Engineer: The target is a bacterial DUF1659 domain-containing protein: MAVTKVPGNSILRLVLHVGDSGSGSPILRNRSLTNVKSAASDQDIFDVATALADLQDYPLNGVTRVDNAALIQA

The starting binder is a nanobody: EVQVVESGGGLVQPGGSLRLSCAASGFTFGSRVKLVGWYRQAPGNQHERVAIILSTGTTYYPDSVKGRFTISRDNAKNTGYLQMNSLKSEDTAVYYCATVYEESGEQFILYWGQGTQVTVSS

Predicted structure:
């Protein structure tokens, strides 16, 4: 029986730089976009993240894509 | 039940125009819909972004459609629109509407529709 990977929906995570700590370390805040289709291209995901970041004043520190998949034995 | 439904696709000759609609049900556009986007996919190709409009009214277009396509949104009708002018055979694709809904200050949800076919051929 072959094992098949079944992709689930992905998550787009925006990482925002919202300040610095008293020690000078960056303070980061995440915003998550769920229900992203697994077939979405990295470029499209990045473009959406950039557009969403434009709605607020904190600098965009990073963009993370989180892919999910089930492994099933047919 | 929360969903978006695309409509307005069809067959059109090169140089023609179509207006696509993206109707929301189960939620209202209001201030919580931060982004409405239109994407397309032709057979054998990756999804391509064709338009984004933010809740502020700011729009983004790739060079391939700039000047020909116009995205808009009507919050009172819970509907987003894509006006497509000067259509080319290269615009043939399934067009998808996507909305980014702010569920909380830290979480957004993407709602995608099923797609509407646009075919440009003589």
């Amino acid at each position: 029986m072959a094992v098949t990977k079944v992709p689930g929906n992905s998550i787009l995570r925006l990482v925002l730089h919202v300040g610095d700590s008293g020690s000078g370390s960056p303070i980061l805040r995440n915003r998550s976009l769920t229900n992203v289709k697994s077939a979405a291209s990295d470029q499209d995901i990045f473009d959406v993240a950039t557009a969403l970041a434009d709605l607020q004043d904190y600098p965009l520190n990073g963009v993370t894509r989180v892919d999910n998949a089930a492994l099933i034995q047919a | 039940e929360v969903q978006v439904v695309e409509s307005g696709g069809g067959l059109v000759q090169p140089g023609g125009s179509l207006r696509l609609s993206c109707a929301a049900s189960g939620f209202t556009f209001g201030s919580r819909v931060k982004l409405v986007g239109w994407y397309r996919q032709a057979p054998g190709n990756q999804h391509e972004r064709v338009a984004i409009i933010l809740s502020t009214g700011t729009t983004y277009y790739p060079d391939s459609v700039k000047g020909r396509f116009t995205i808009s949104r009507d919050n009172a009708k819970n509907t987003g629109y894509l006006q497509m002018n000067s259509l080319k055979s290269e615009d043939t694709a399934v067009y998808y509407c996507a909305t980014v809904y702010e569920e909380s200050g830290e979480q957004f949800i993407l709602y995608w529709g099923q797609g509407t076919q646009v075919t440009v051929s003589s």

How does it sit?

Analyst: Every structure and binding outcome here is computed rather than measured. Numbering is sequential along each chain, not by an antibody scheme. CDR3 pairs backbone to backbone with the target's strand at Ser32 and Thr34. CDR1 and CDR2 cover the target's helix around Ala51, Leu52 and Leu55, while framework Arg49 forms a salt bridge with target Asp47.

Engineer: Does Q107N reduce the binder's affinity?

Analyst: No, predicted affinity seems steady. In CDR3, Gln107 only grazes target Ser32 and Thr34, and the shorter asparagine grazes just Ser32, so little seems at stake. The parent sequence, the best design so far, stays unchanged.

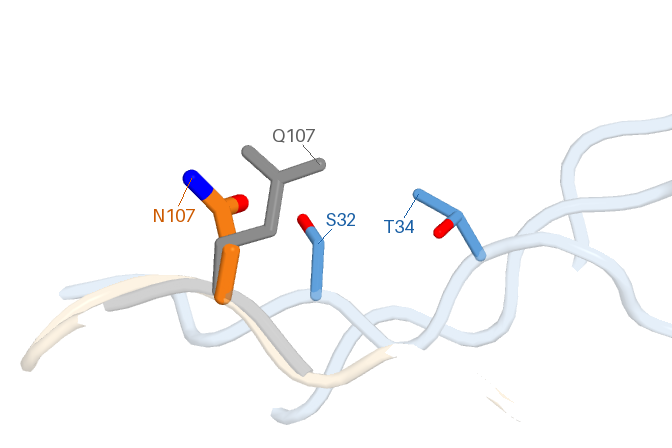
Q107N beside target Ser32 and Thr34, with the old side chain gray, the new orange and target residues blue. The close-ups each come from a single predicted structure, whose polar contacts are dashed; the discussion ignores those that don't recur across predictions.

Engineer: Is binding preserved, improved or reduced following S55M?

Analyst: Preserved, in the prediction. Serine and methionine at this CDR2 position both merely brush target Leu55, and binder Leu110 loses its packing with target Val36. Serine stays.

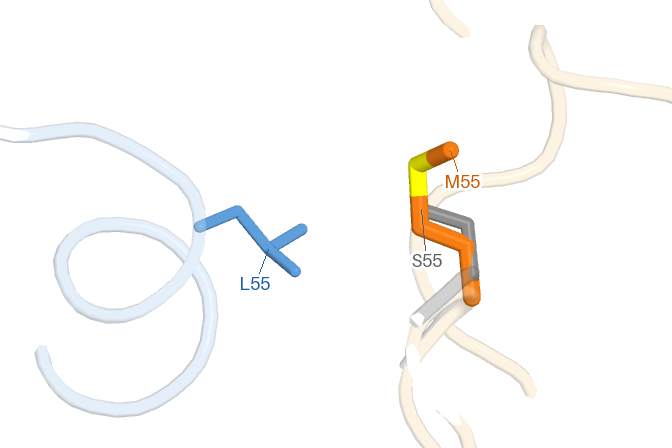
S55M beside target Leu55.

Engineer: If F108W were made, would binding suffer?

Analyst: No, predicted binding would improve. In CDR3, Phe108 lies against target Arg31 and Leu33. Tryptophan keeps those contacts and the backbone pairing, and also reaches target Leu14 and Leu52. Its larger ring probably fills hydrophobic space between strand and helix. This mutant becomes the parent sequence.

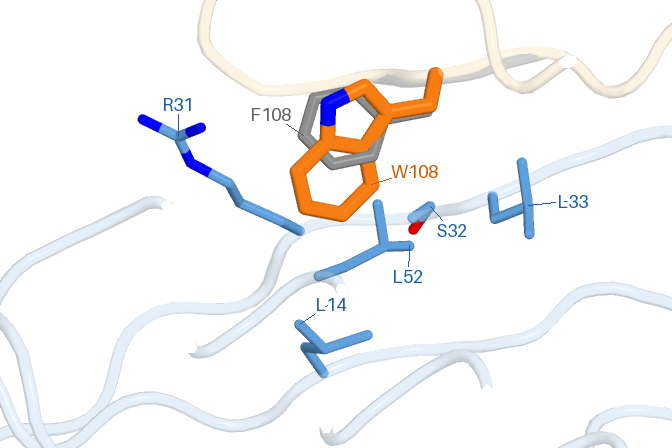
F108W among target Leu14, Arg31, Leu33 and Leu52.

Engineer: Does W108N reduce affinity?

Analyst: Yes, predicted affinity decreases. Asparagine keeps the strand pairing and adds a hydrogen bond to the backbone of target Ser32, but gives up packing with target Leu14, Arg31 and Leu52. The polar bond apparently cannot compensate.

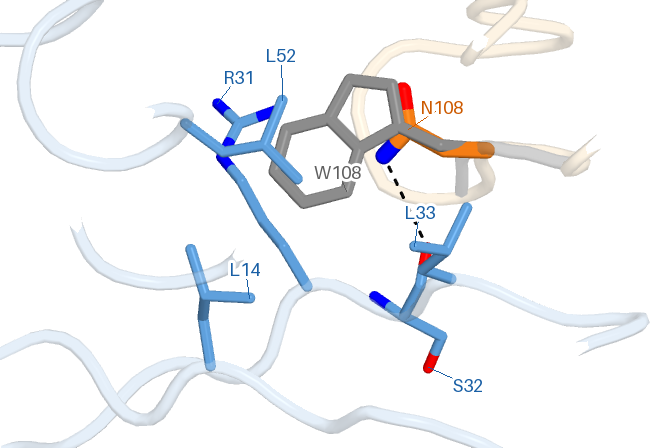
W108N among target Leu14, Arg31, Ser32, Leu33 and Leu52.

Engineer: Is binding preserved, improved or reduced after Y60K?

Analyst: Preserved, as modelled. In CDR2, Tyr60 rests on target Ala51 and hydrogen-bonds to Asp54. Lysine instead forms a salt bridge with that aspartate, seemingly an even trade. Tyrosine stays.

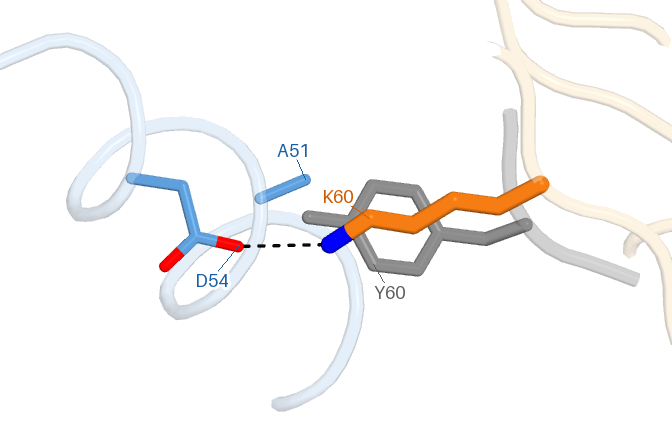
Y60K beside target Ala51 and Asp54.

Engineer: Would binding suffer with W108T?

Analyst: Yes, it is predicted to suffer. This mutant cannot be placed reliably on the target, so its contacts are unknown. Threonine is plausibly too small to span the leucines that tryptophan reaches.

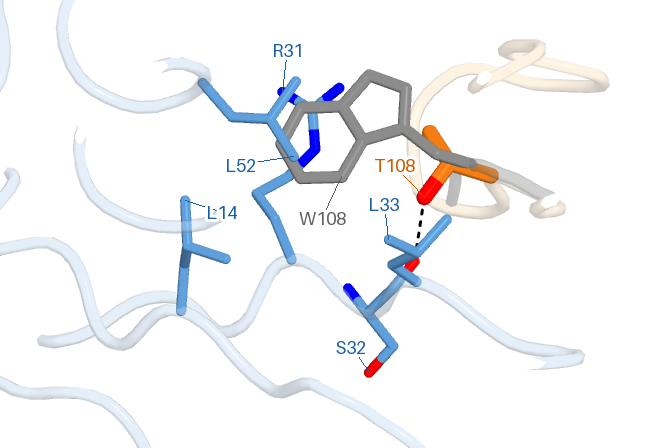
W108T with target Leu14, Arg31, Leu33 and Leu52.

Engineer: Does I109V lower affinity?

Analyst: No, computed affinity seems steady. In CDR3, Ile109 packs against target Asn35, whereas valine only skims the strand, suggesting that this packing matters little. Isoleucine stays.

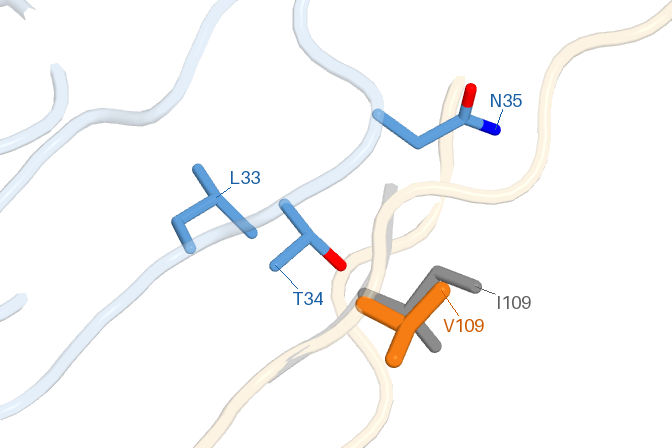
I109V beside target Leu33, Thr34 and Asn35.

Engineer: Is binding preserved, improved or reduced following L54F?

Analyst: Greatly reduced, in the prediction. In CDR2, Leu54 sits against target Ala51 and Leu55. With phenylalanine, no dependable binding arrangement emerges. A rigid ring may not fit against the helix, and leucine stays.

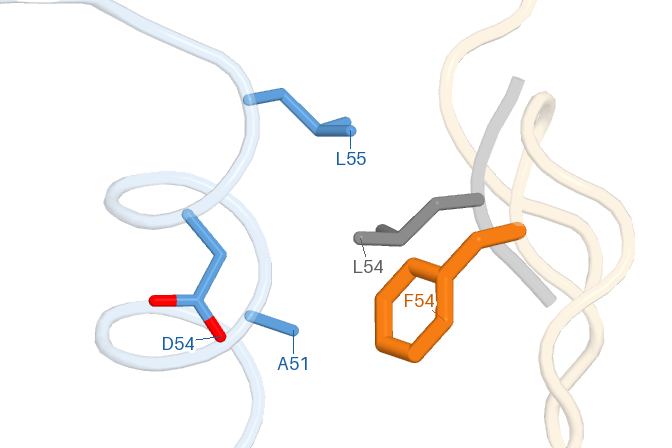
L54F with target Ala51, Asp54 and Leu55.

Engineer: If W108V were made, would binding suffer?

Analyst: Yes, modelled binding would suffer. Valine retains the backbone bonds but packs only against target Leu33. Hydrophobicity without reach appears insufficient, so tryptophan stays.

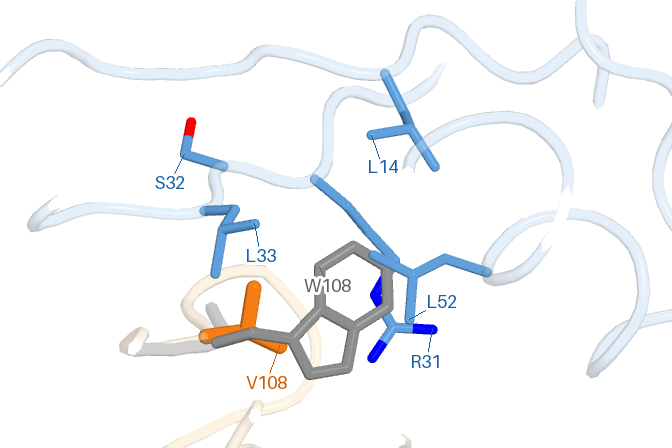
W108V among target Leu14, Arg31, Leu33 and Leu52.

Engineer: Does G105P reduce affinity?

Analyst: No, predicted affinity increases. Both residues hydrogen-bond through their backbone to target Arg31, so the contacts do not explain the gain. Replacing flexible glycine may steady CDR3. This mutant becomes the parent sequence.

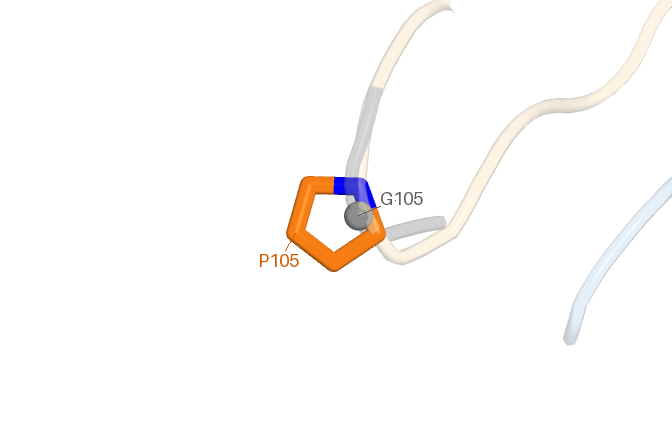
G105P, with no target residue near enough to draw.

Engineer: Is binding preserved, improved or reduced with I109Y?

Analyst: Preserved, by prediction. Binder Ile109 only skims the strand in this parent sequence. Tyrosine packs against target Asn35 and hydrogen-bonds to it, without evident benefit, so isoleucine stays.

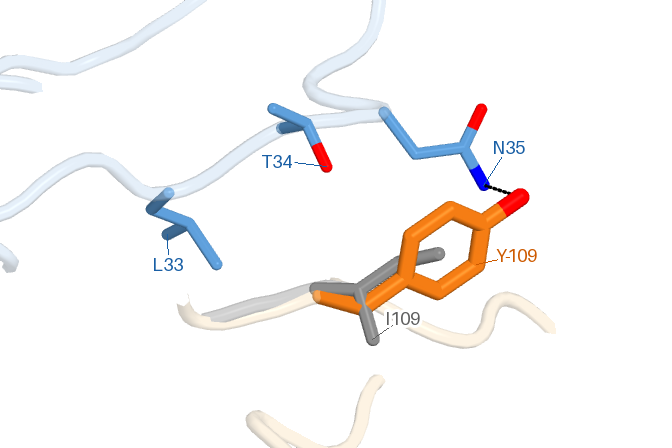
I109Y beside target Leu33, Thr34 and Asn35.

Engineer: Would L110M make binding suffer?

Analyst: No, binding is expected to improve. Like leucine, this CDR3 methionine lies against target Leu33, Asn35 and Val36, with the same backbone bonds. Elsewhere, binder Thr56 gains contact with target Leu55. The flexible side chain may let the interface settle better, though its own contacts show no cause. This mutant becomes the parent sequence.

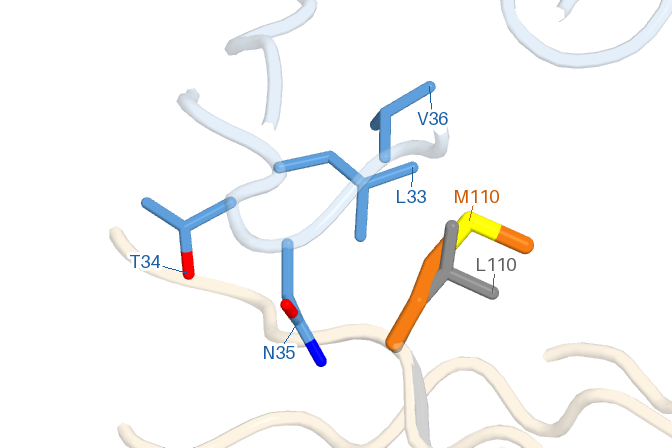
L110M beside target Leu33, Thr34, Asn35 and Val36.

Engineer: Do L35I and S55F together reduce affinity?

Analyst: No, predicted affinity seems steady. In CDR1, isoleucine meets target Leu52 as leucine does, while binder Phe55 makes fuller contact with target Leu55. CDR3 gains packing along the strand, but binder Ile52, Thr56 and Tyr60 lose packing on the helix, perhaps cancelling the gains. Neither substitution is kept.

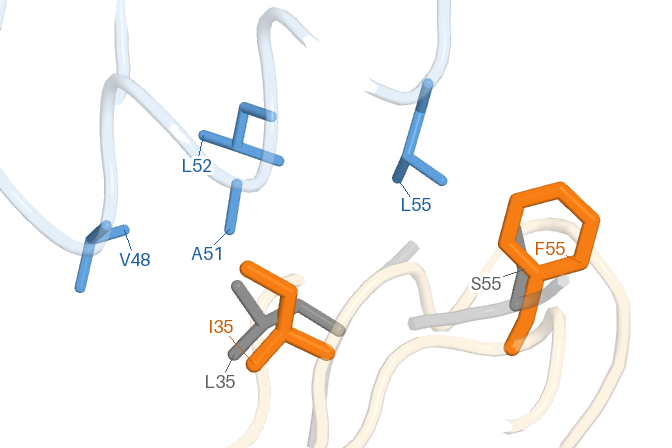
L35I and S55F beside target Val48, Ala51, Leu52 and Leu55.

Engineer: Is binding preserved, improved or reduced following V100A with I109V?

Analyst: Preserved, as computed. Binder Val100 rests on target Leu33 and Leu52, while alanine hardly reaches Leu33. Binder Val109 loosens contact with target Asn35, and some helix packing disappears elsewhere. The contacts do not explain why these losses are tolerated. The parent sequence stands.

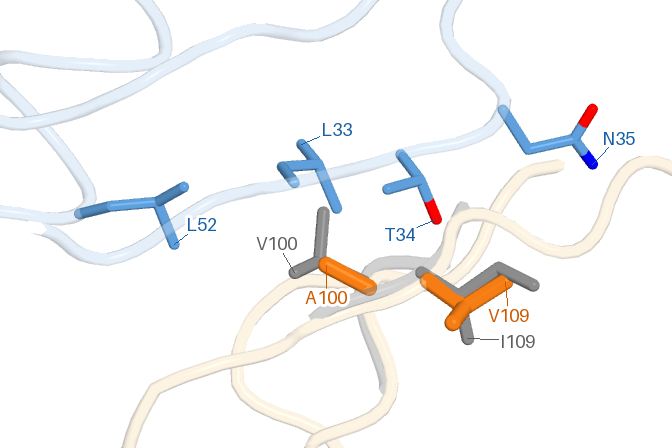
V100A and I109V beside target Leu33, Thr34, Asn35 and Leu52.

Engineer: If S104N and P105R were made, would binding suffer?

Analyst: No, predicted binding would hold steady. Binder Arg105 keeps the backbone bond to target Arg31, and binder Asn104 adds one where serine has no stable contact. Binder Glu102 gains a salt bridge to that same arginine, while binder Ile52 loses target Val48. Neither substitution is kept.

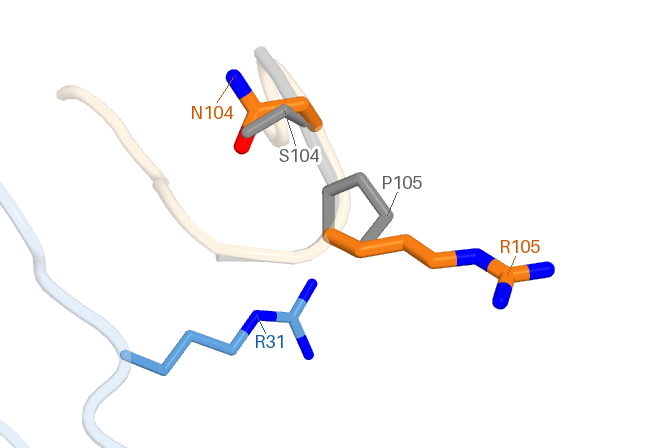
S104N and P105R beside target Arg31.

Engineer: Does P105A reduce affinity?

Analyst: No, modelled affinity seems steady. Alanine keeps the backbone bond to target Arg31, and the salt bridge from binder Glu102 again appears as contact with target Val48 goes. Proline stays, though its ring seems dispensable.

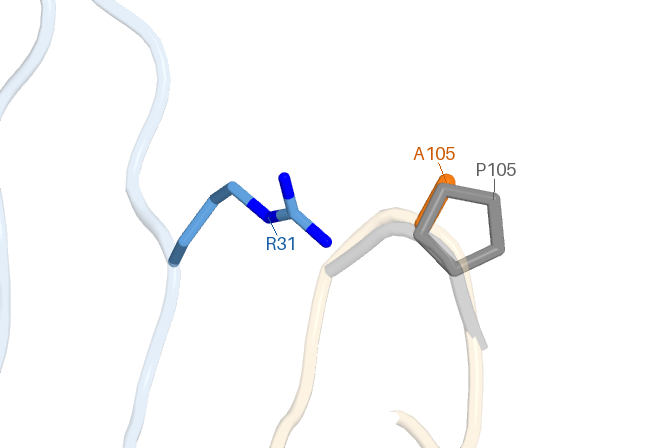
P105A beside target Arg31.

Engineer: Is binding preserved, improved or reduced after L54M with P105E?

Analyst: Improved, in the prediction. Binder Met54 keeps target Ala51 and Leu55 and adds Leu52, perhaps because it can bend along the helix. Binder Glu105 retains the backbone bond to target Arg31. Binder Arg49 and Glu102 gain salt bridges to target Asp44 and Arg31 respectively, and binder His47 meets target Lys37, while binder Leu35, Arg49 and Ile52 lose some helix packing. Neither substitution can be credited alone, and both enter the parent sequence.

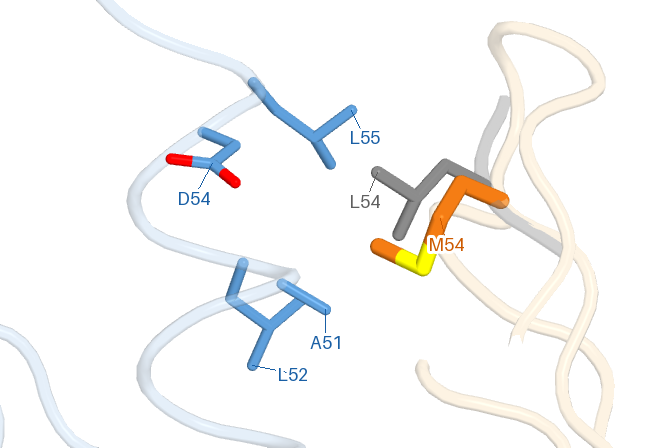
L54M beside target Ala51, Leu52, Asp54 and Leu55.

Engineer: Would binding suffer if W108N were made in this parent sequence?

Analyst: Yes, predicted binding would suffer. The backbone pairing survives, but packing shrinks to target Leu33 alone. Binder Glu102 and Ser104 also lose their bonds to target Arg31, and binder His47 leaves target Lys37. Tryptophan may support the surrounding interface, and it stays.

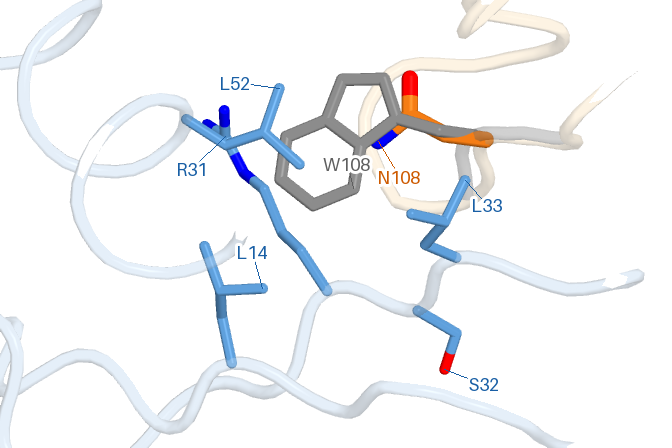
W108N among target Leu14, Arg31, Ser32, Leu33 and Leu52.

Engineer: Which design ranks best overall?

Analyst: The one differing from the start by L54M, G105E, F108W and L110M: EVQVVESGGGLVQPGGSLRLSCAASGFTFGSRVKLVGWYRQAPGNQHERVAIIMSTGTTYYPDSVKGRFTISRDNAKNTGYLQMNSLKSEDTAVYYCATVYEESEEQWIMYWGQGTQVTVSS

Its predicted binding is far better than the starting design's, and its interface is modelled with confidence.

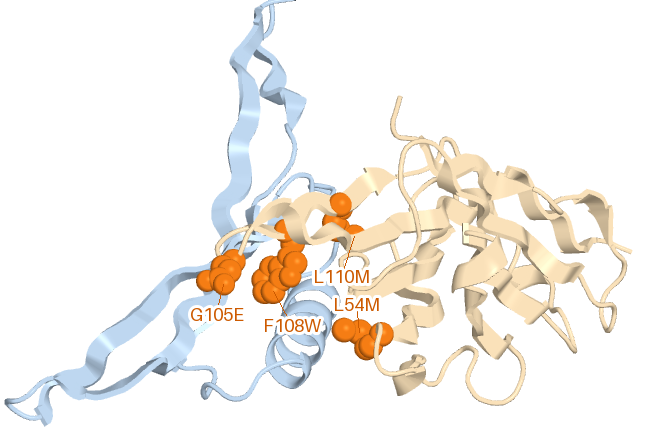
The final complex, with the target pale blue, the binder pale orange and side chains differing from the start as orange spheres.

Engineer: What does this target want from a binder?

Analyst: The predictions favor a CDR3 that pairs with the target's strand through the backbone of binder positions 106, 108 and 110. Position 108 does best with a large aromatic, tryptophan, reaching target Leu14, Leu33 and Leu52, and position 110 with flexible, hydrophobic methionine. Against the helix, binder position 54 suits leucine or methionine, the latter seen only alongside Glu105. Around this core, binder Arg49 meets target Asp44 and Asp47, and binder Glu102 meets target Arg31.

Binder position 105 bonds through its backbone and accepts varied side chains, while the substitutions at binder positions 55, 107 and 109 make little predicted difference. The predictions favor avoiding glycine at 105, small side chains at 108, whether polar or hydrophobic, and above all phenylalanine at 54.